Q: The target is an excisionase from Comamonas: MKQTETATAATRDTVRTDPGQEPSVDWVLAEKYEELTGVTPMAVHNRRRAGVWLDGKHCAVVARRLYVNIKEADKWIQSQISPRRLA
The starting binder is a nanobody: QVQLVESGGGSVQAGGSLRLSCAASGSTSRIYLVGWFRQAPGKEREGVAALLRKRGTQYYADSVKGRFTVSLDNAKNTVYLQMNSLKPEDTALYYCAALEDSPDPDSLDVDDWYWGQGTQVTVSA

The predicted pose of the binder on its target:
């Protein structure tokens, strides 16, 4: 059960003037990303641990919460459907 | 395990349309991405279109964008590829593909791919 705190989800507080110190406007909590896509927070952690998703690009930990950059995640999924060679 | 069976391939004149189907069976609960790949003679396999199962977000190769549409019928566990304005360059063996999160928490492999056997599409000039 989630608390009713004023959670500022990155997707709701779009800021187009960020100078690059903050996550992009499409950052969402890993739990929200699962709700949107079916990709679990464990899968996000596994991608981080394996080095295929990079902190500061596909994902980030901000205030002890794991976030996913939807735009970078989408680019990565796009790259999975266009592999140069399949075994 | 997941099994994928394609159908709907065939021959058509340039400018024509075809609709491919891919029926999925087995343990599909962890499948999050479904889609289509193709391989033409003498070329590498390439992604054509894919769909995030839960949200419905669609991904397309630039060469087919605006002409092809991927869709999913969850009730039938079937993904479709509607191919319009077909060109001879679209001639290829088309594969259905599905991607699931790896169930092994210790694995460095992040996802598992499943593949169908393929269905031939031939577009005559």
């Amino acid at each position: 059960m989630k608390q009713t705190e004023t959670a500022t989800a990155a997707t709701r507080d779009t800021v187009r003037t960020d100078p690059g110190q903050e996550p992009s406007v499409d950052w969402v909590l890993a739990e929200k990303y699962e709700e949107l896509t079916g990709v679990t927070p464990m899968a996000v952690h596994n991608r981080r641990r394996a080095g295929v998703w990079l902190d500061g690009k596909h994902c980030a930990v901000v205030a002890r919460r794991l976030y996913v950059n939807i735009k970078e995640a989408d680019k990565w999924i796009q790259s999975q459907i266009s592999p140069r060679r399949l075994a | 395990q997941v099994q994928l069976v394609e159908s709907g391939g065939g021959s058509v004149q340039a400018g024509g349309s075809l609709r491919l189907s891919c029926a999925a069976s087995g343990s599909t609960s962890r499948i999050y991405l479904v889609g289509w790949f193709r391989q033409a003679p003498g070329k590498e396999r390439e992604g054509v279109a894919a769909l995030l199962r839960k949200r419905g977000t669609q991904y397309y190769a630039d060469s087919v964008k605006g002409r092809f549409t991927v869709s999913l019928d969850n009730a039938k566990n079937t993904v479709y590829l509607q191919m319009n304005s077909l060109k001879p360059e679209d001639t290829a063996l088309y594969y259905c593909a599905a991607l699931e999160d790896s169930p092994d928490p210790d694995s460095l492999d992040v996802d598992d791919w499943y593949w169908g056997q393929g269905t031939q599409v031939t577009v005559s000039a």
With each chain numbered sequentially, how does it sit?

A: These structures and binding effects are predictions and may be mistaken. The nanobody lies against a largely helical surface. In CDR1, Y32 touches target V39 and R47, and L33 touches I77. CDR2 and nearby framework cover target L36, T37, D74, I77, Q78 and I81. CDR3 reaches along the target from T40 to V52, with binder D111 forming a salt bridge to R47. This design is the first reference.

Q: The opening round is P105->L + V110->E, in CDR3. The proline's backbone hydrogen-bonds to target R49, and the valine rests on R47 and V52. What happens?

A: Predicted affinity is about unchanged, so the reference stays. Both new side chains only graze the target and the binder's D111 salt bridge goes, perhaps offset by its L108 reaching target W76 and Q80.

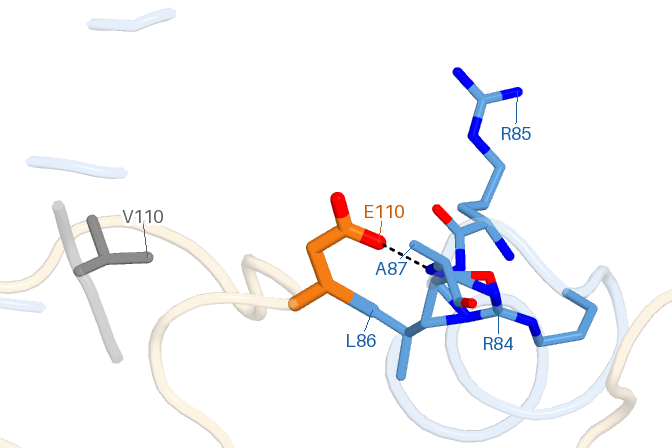
V110->E near target R84 to A87, the old binder overlaid on the new pose, with the old side chain gray, the new orange and the target blue. These views use one predicted model apiece and draw its polar contacts as dashes; the text counts only contacts that most of the models share.

Q: What about P103->D + L108->Y, also in CDR3? P103 has no stable contact, and L108 leans on target A50.

A: Predicted affinity rises sharply, and this becomes the reference. Y108 still covers A50, D103 has no stable partner, and binder D101 now lies against target V39 and T40. A broader ring or a loop freed of proline might help, but the contacts don't settle which.

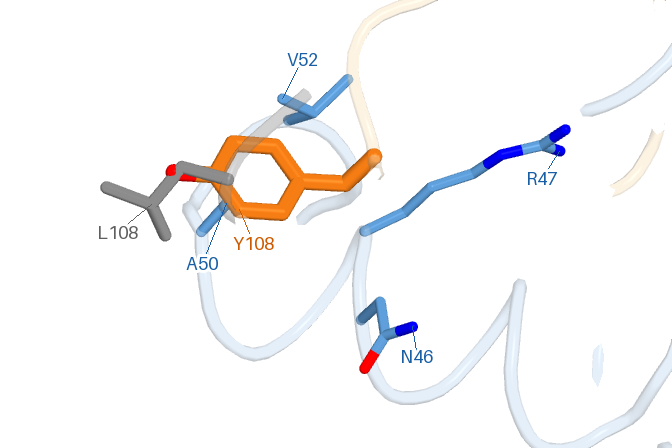
L108->Y beside target N46, R47, A50 and V52, the old binder overlaid on the new pose.

Q: And D101->F + S107->Y? In CDR3, D101 touches target V39 and hydrogen-bonds to T40, while S107 brushes N46.

A: The variant is about as likely to bind, by the model, and is not kept. F101 spreads over target G38, V39, T40 and A43, while Y107 hardly engages. Added packing may balance the lost hydrogen bonds.

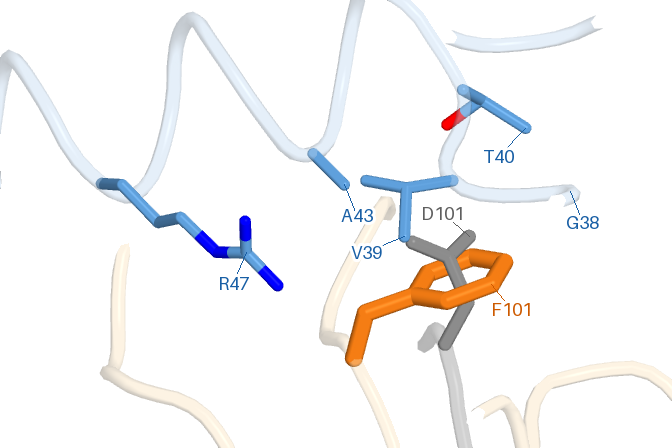
D101->F with target G38, V39, T40, A43 and R47.

Q: Next is Y32->D + R55->M. Y32 lies on target V39 and hydrogen-bonds to R47; R55, in CDR2, shares a backbone hydrogen bond with L36.

A: Predicted affinity falls steeply, and no reliable pose emerges. Putting a charge in place of a ring beside hydrophobic V39 is a plausible cause, though either replacement could be responsible.

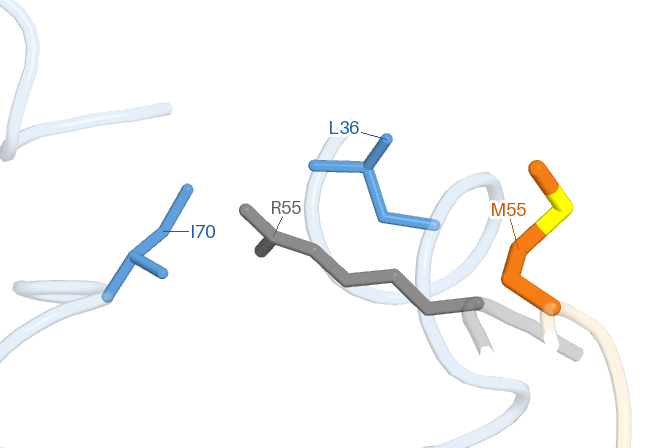
R55->M near target L36 and I70, the variant overlaid on the earlier pose.

Q: How does Y32->F + V34->Y fare? Y32 has those same contacts, and V34, also in CDR1, has no lasting one.

A: It is much less likely to bind, by the model. F32 keeps target V39 but cannot hydrogen-bond to R47, and Y34 finds no partner. Its bulk may disturb the nanobody itself, since binder D101 also loosens its hold on V39 and T40.

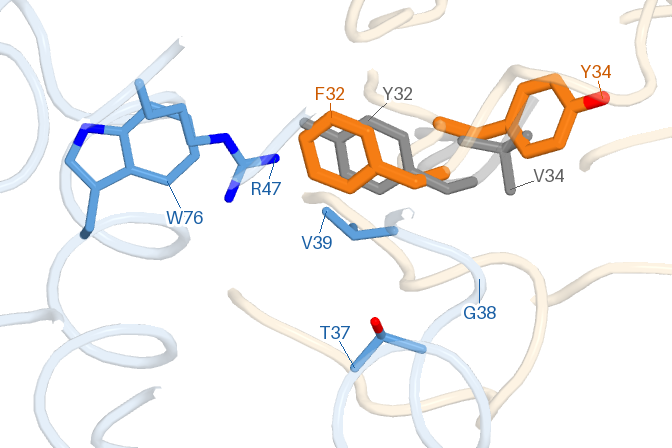
Y32->F + V34->Y with target T37, G38, V39, R47 and W76.

Q: Then D101->N + Y108->E, changing the residues on target V39 and T40 and on target A50?

A: Predicted affinity falls. N101 hydrogen-bonds to the target backbone at G38 and T40, but E108 scarcely reaches A50. A carboxylate is probably a poor cover for that nonpolar spot.

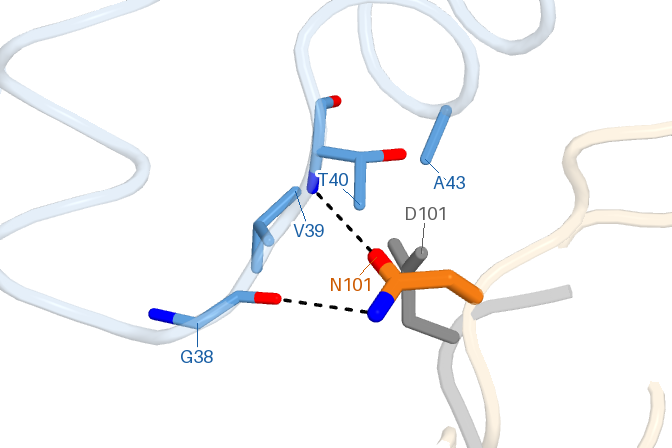
D101->N with target G38, V39, T40 and A43.

Q: What of D101->F + D104->S? D101 still holds target V39 and T40, and the backbone of D104, in CDR3, hydrogen-bonds to N46.

A: Predicted affinity rises, giving a new reference. The pose shifts, F101 covers target G38, V39, T40 and A43, and S104 keeps the backbone bond. F101 brought no gain when paired with Y107, so the serine or the combination may matter, perhaps by easing charge crowding in an acidic loop.

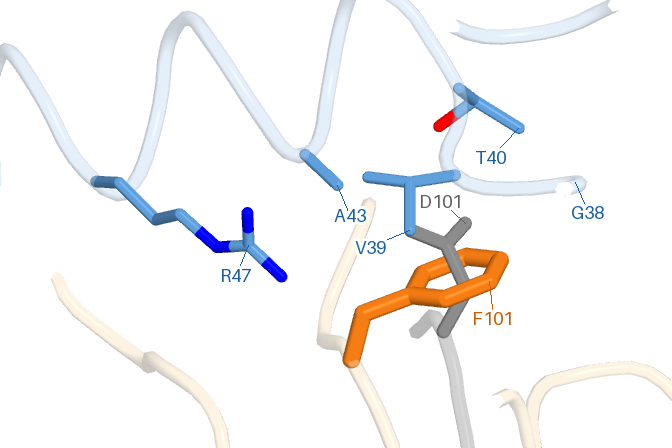
D101->F against target G38, V39, T40, A43 and R47.

Q: Now D103->T + D106->E, in CDR3. In this reference D103 hydrogen-bonds to target T40 and sits against M42 and A43, while D106 skims R49.

A: Predicted affinity drops a long way. T103 makes only glancing contact, E106 has no steady partner, and binder Y108 leaves target A50. Losing the aspartate's bond to T40 may unseat the loop.

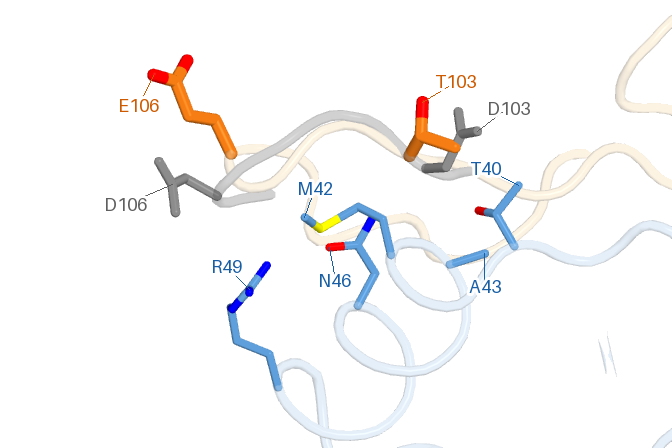
D103->T + D106->E with target T40, M42, A43, N46 and R49.

Q: And S102->R + D111->E, in CDR3? The serine's backbone bonds to target N46; D111 pairs with R47 and touches W76.

A: This variant is less likely to bind, by the model. Both replacements preserve those contacts, and binder V110 moves from target V52 to N46 and R47. The contacts offer no clear explanation.

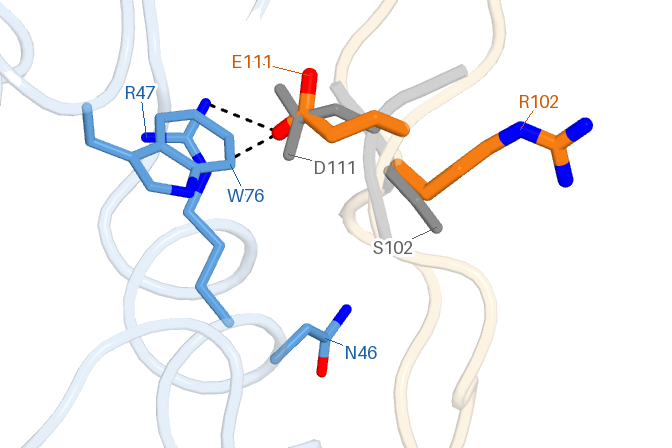
S102->R + D111->E with target N46, R47 and W76.

Q: What does F101->E + S102->N do? F101 covers target G38, V39, T40 and A43, and S102 has its backbone bond to N46.

A: Predicted affinity falls heavily. N102 keeps that bond. E101 hydrogen-bonds to target T40, while binder D103 loses its own bond there, suggesting that the neighbouring acids compete.

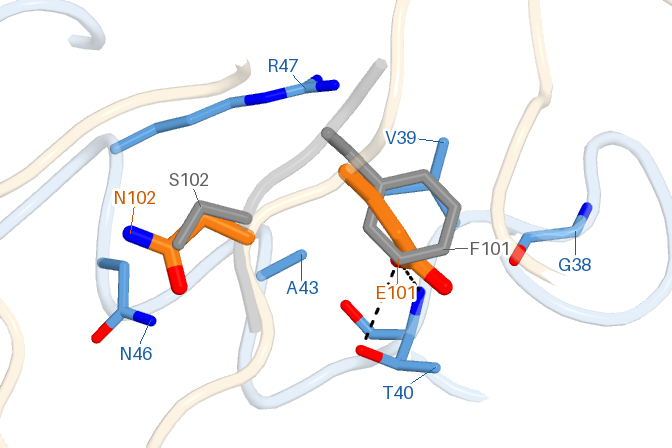
F101->E + S102->N with target G38, V39, T40, A43, N46 and R47.

Q: Consider D103->L + Y108->N. D103 holds target T40, M42 and A43, and Y108 now lies across R49 and A50.

A: The result is far less likely to bind, by the model. L103 only brushes the surface, and N108 has no stable contact. Leucine cannot make the aspartate's hydrogen bond and asparagine lacks the ring's breadth, so both may contribute.

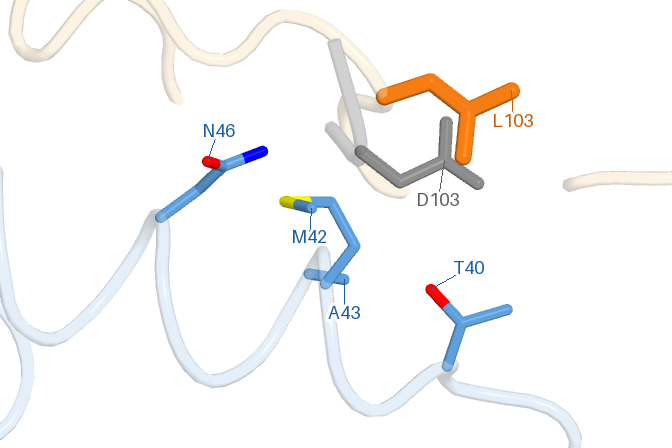
D103->L with target T40, M42, A43 and N46.

Q: How about S102->N + D103->Y, where the old residues bond to target N46 and T40 respectively?

A: Predicted affinity plunges, with no dependable pose. Tyrosine may be too large for the aspartate's place, although N102 has now appeared in two poor variants and could share the blame.

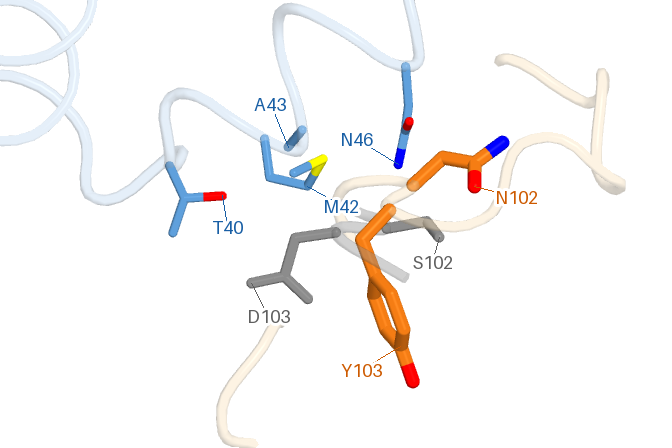
S102->N + D103->Y with target T40, M42, A43 and N46.

Q: And D103->F + Y108->I, replacing the aspartate at target T40 and the ring over R49 and A50?

A: Again there is a large fall in predicted affinity and no trustworthy pose. Hydrophobicity alone seems not to substitute for the hydrogen bond or the flat ring, though the effects cannot be separated.

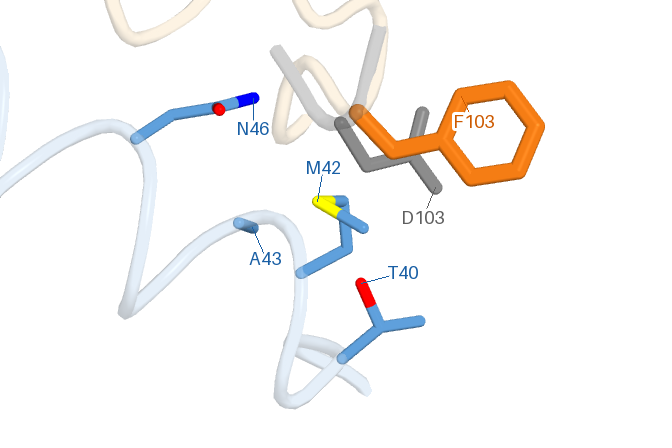
D103->F with target T40, M42, A43 and N46.

Q: Next comes Y32->R + D109->R. Y32 now touches target I77 as well as V39 and R47; D109, in CDR3, grazes N46.

A: It is much less likely to bind, by the model. The pose moves, both arginines barely reach the target, and binder L33 and L52 leave I77. Positive charge probably suits neither the hydrophobic patch nor the nearby target arginines.

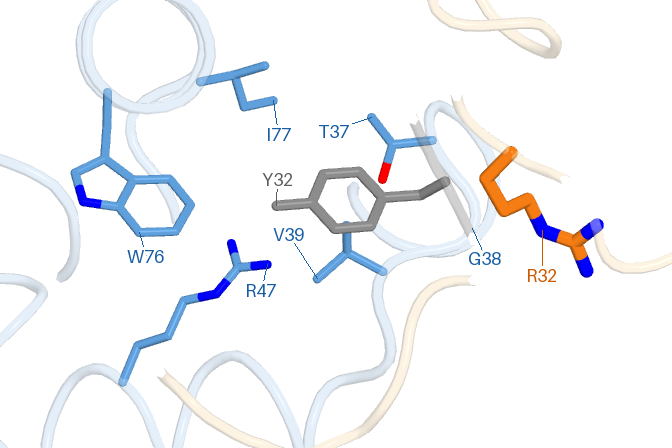
Y32->R with target T37, G38, V39, R47, W76 and I77.

Q: What follows from Y108->L + W113->F? Y108 covers target R49 and A50, and W113, late in CDR3, rests on Q80.

A: Predicted affinity falls sharply, and the binder has no convincing placement. Both side chains shrink, which may remove support from the loop. The return to leucine fits a preference for tyrosine at 108 without proving it.

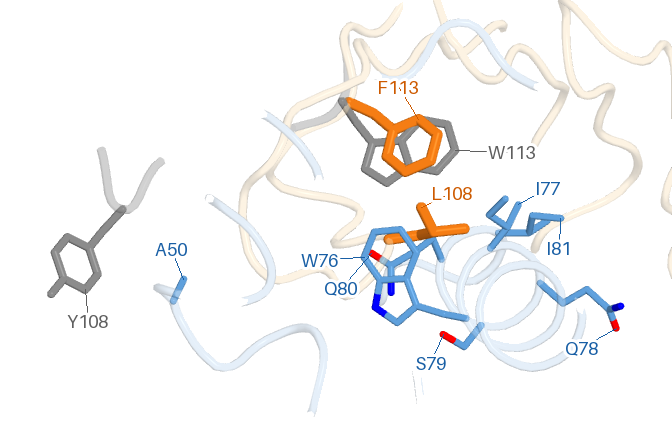
Y108->L + W113->F near target A50 and W76 to I81, the variant overlaid on the earlier pose.

Q: Then D103->E + S107->P? D103 bonds to target T40, and the backbone of S107 now bonds to R49.

A: Predicted affinity falls. E103 keeps the T40 bond, and P107 rests against R49 without bonding, while binder Y108 loses target R49 and A50. The longer acid or the rigid proline may displace the loop.

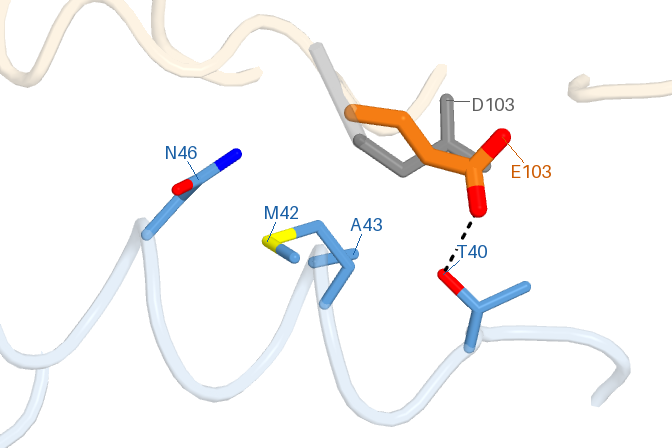
D103->E with target T40, M42, A43 and N46.

Q: What about L99->F + D103->L? L99, early in CDR3, touches target Q80, and D103 holds T40, M42 and A43.

A: This one is far less likely to bind, by the model. F99 adds contact with target W76, but L103 loses the T40 bond and binder Y108 slips off target A50. The extra packing apparently cannot make up for that.

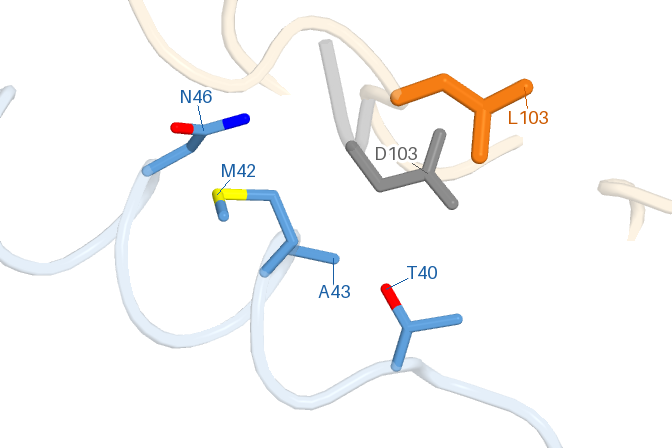
D103->L beside target T40, M42, A43 and N46.

Q: And Y32->F + L52->M? Y32 contacts target V39 and I77 and hydrogen-bonds to R47; L52, in CDR2, sits on I77.

A: Predicted affinity rises, and this becomes the reference. F32 keeps V39 and I77, while flexible M52 spans target T37 and I77, plausibly filling that patch better. The tyrosine hydroxyl seems dispensable here, which points toward V34->Y in the earlier loss, although the reference then was different.

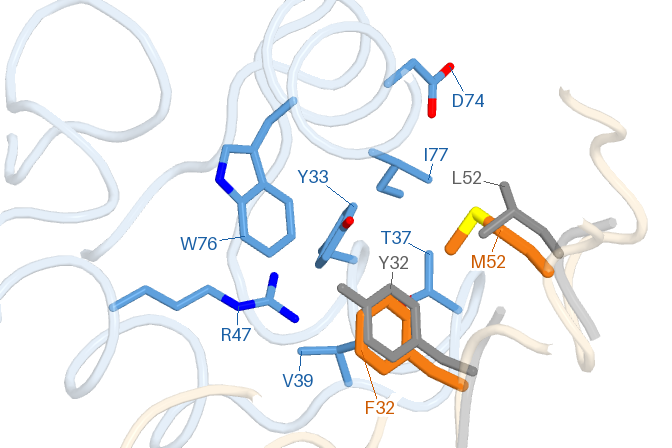
Y32->F + L52->M with target Y33, T37, V39, R47, D74, W76 and I77.

Q: How does M52->Y + S104->N do? M52 spans target T37 and I77, and the backbone of S104 bonds to N46.

A: Predicted affinity drops steeply. N104 retains the backbone bond, but Y52 trades its packing for a hydrogen bond to target D74, and binder Y59 no longer rests on that residue. The rigid ring may fit poorly between its neighbours.

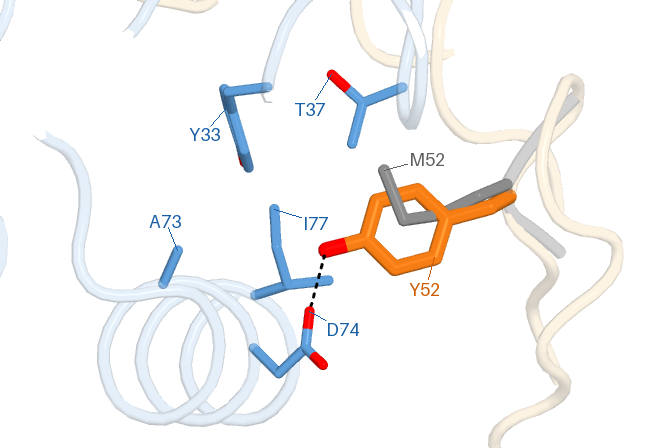
M52->Y with target Y33, T37, A73, D74 and I77.

Q: Which design is best overall?

A: The one carrying Y32->F + L52->M + D101->F + P103->D + D104->S + L108->Y. It is far more likely to bind than the starting design, by the model, and its predicted interface is confident.

Its sequence is: QVQLVESGGGSVQAGGSLRLSCAASGSTSRIFLVGWFRQAPGKEREGVAALMRKRGTQYYADSVKGRFTVSLDNAKNTVYLQMNSLKPEDTALYYCAALEFSDSPDSYDVDDWYWGQGTQVTVSA

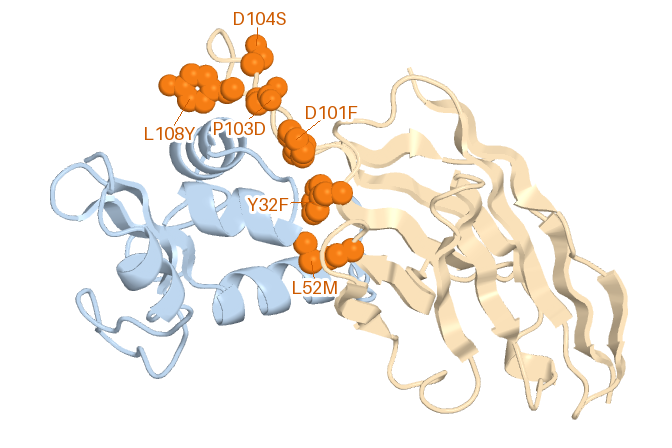
The final complex, target pale blue and binder pale orange, with side chains that differ from the start as orange spheres.

Q: What does this target want from a binder?

A: The predictions favor nonpolar cover for target T37, V39 and I77, from an aromatic ring at binder position 32 and a flexible hydrophobic side chain at 52. Around these, binder L33 touches I77, the framework holds I81, and R55 and Y59 engage D74.

In CDR3 they favor phenylalanine at 101 over target G38 to A43, aspartate at 103 beside T40, M42 and A43, and tyrosine at 108 across R49 and A50. Serines at 102 and 104 suit the backbone bonds to target N46, and binder D111 pairs with R47.

They disfavor charge at binder position 32, bulk at 34, tyrosine at 52, glutamate at 101, and giving up D103 or Y108. Because replacements came in pairs, each of these preferences remains an inference.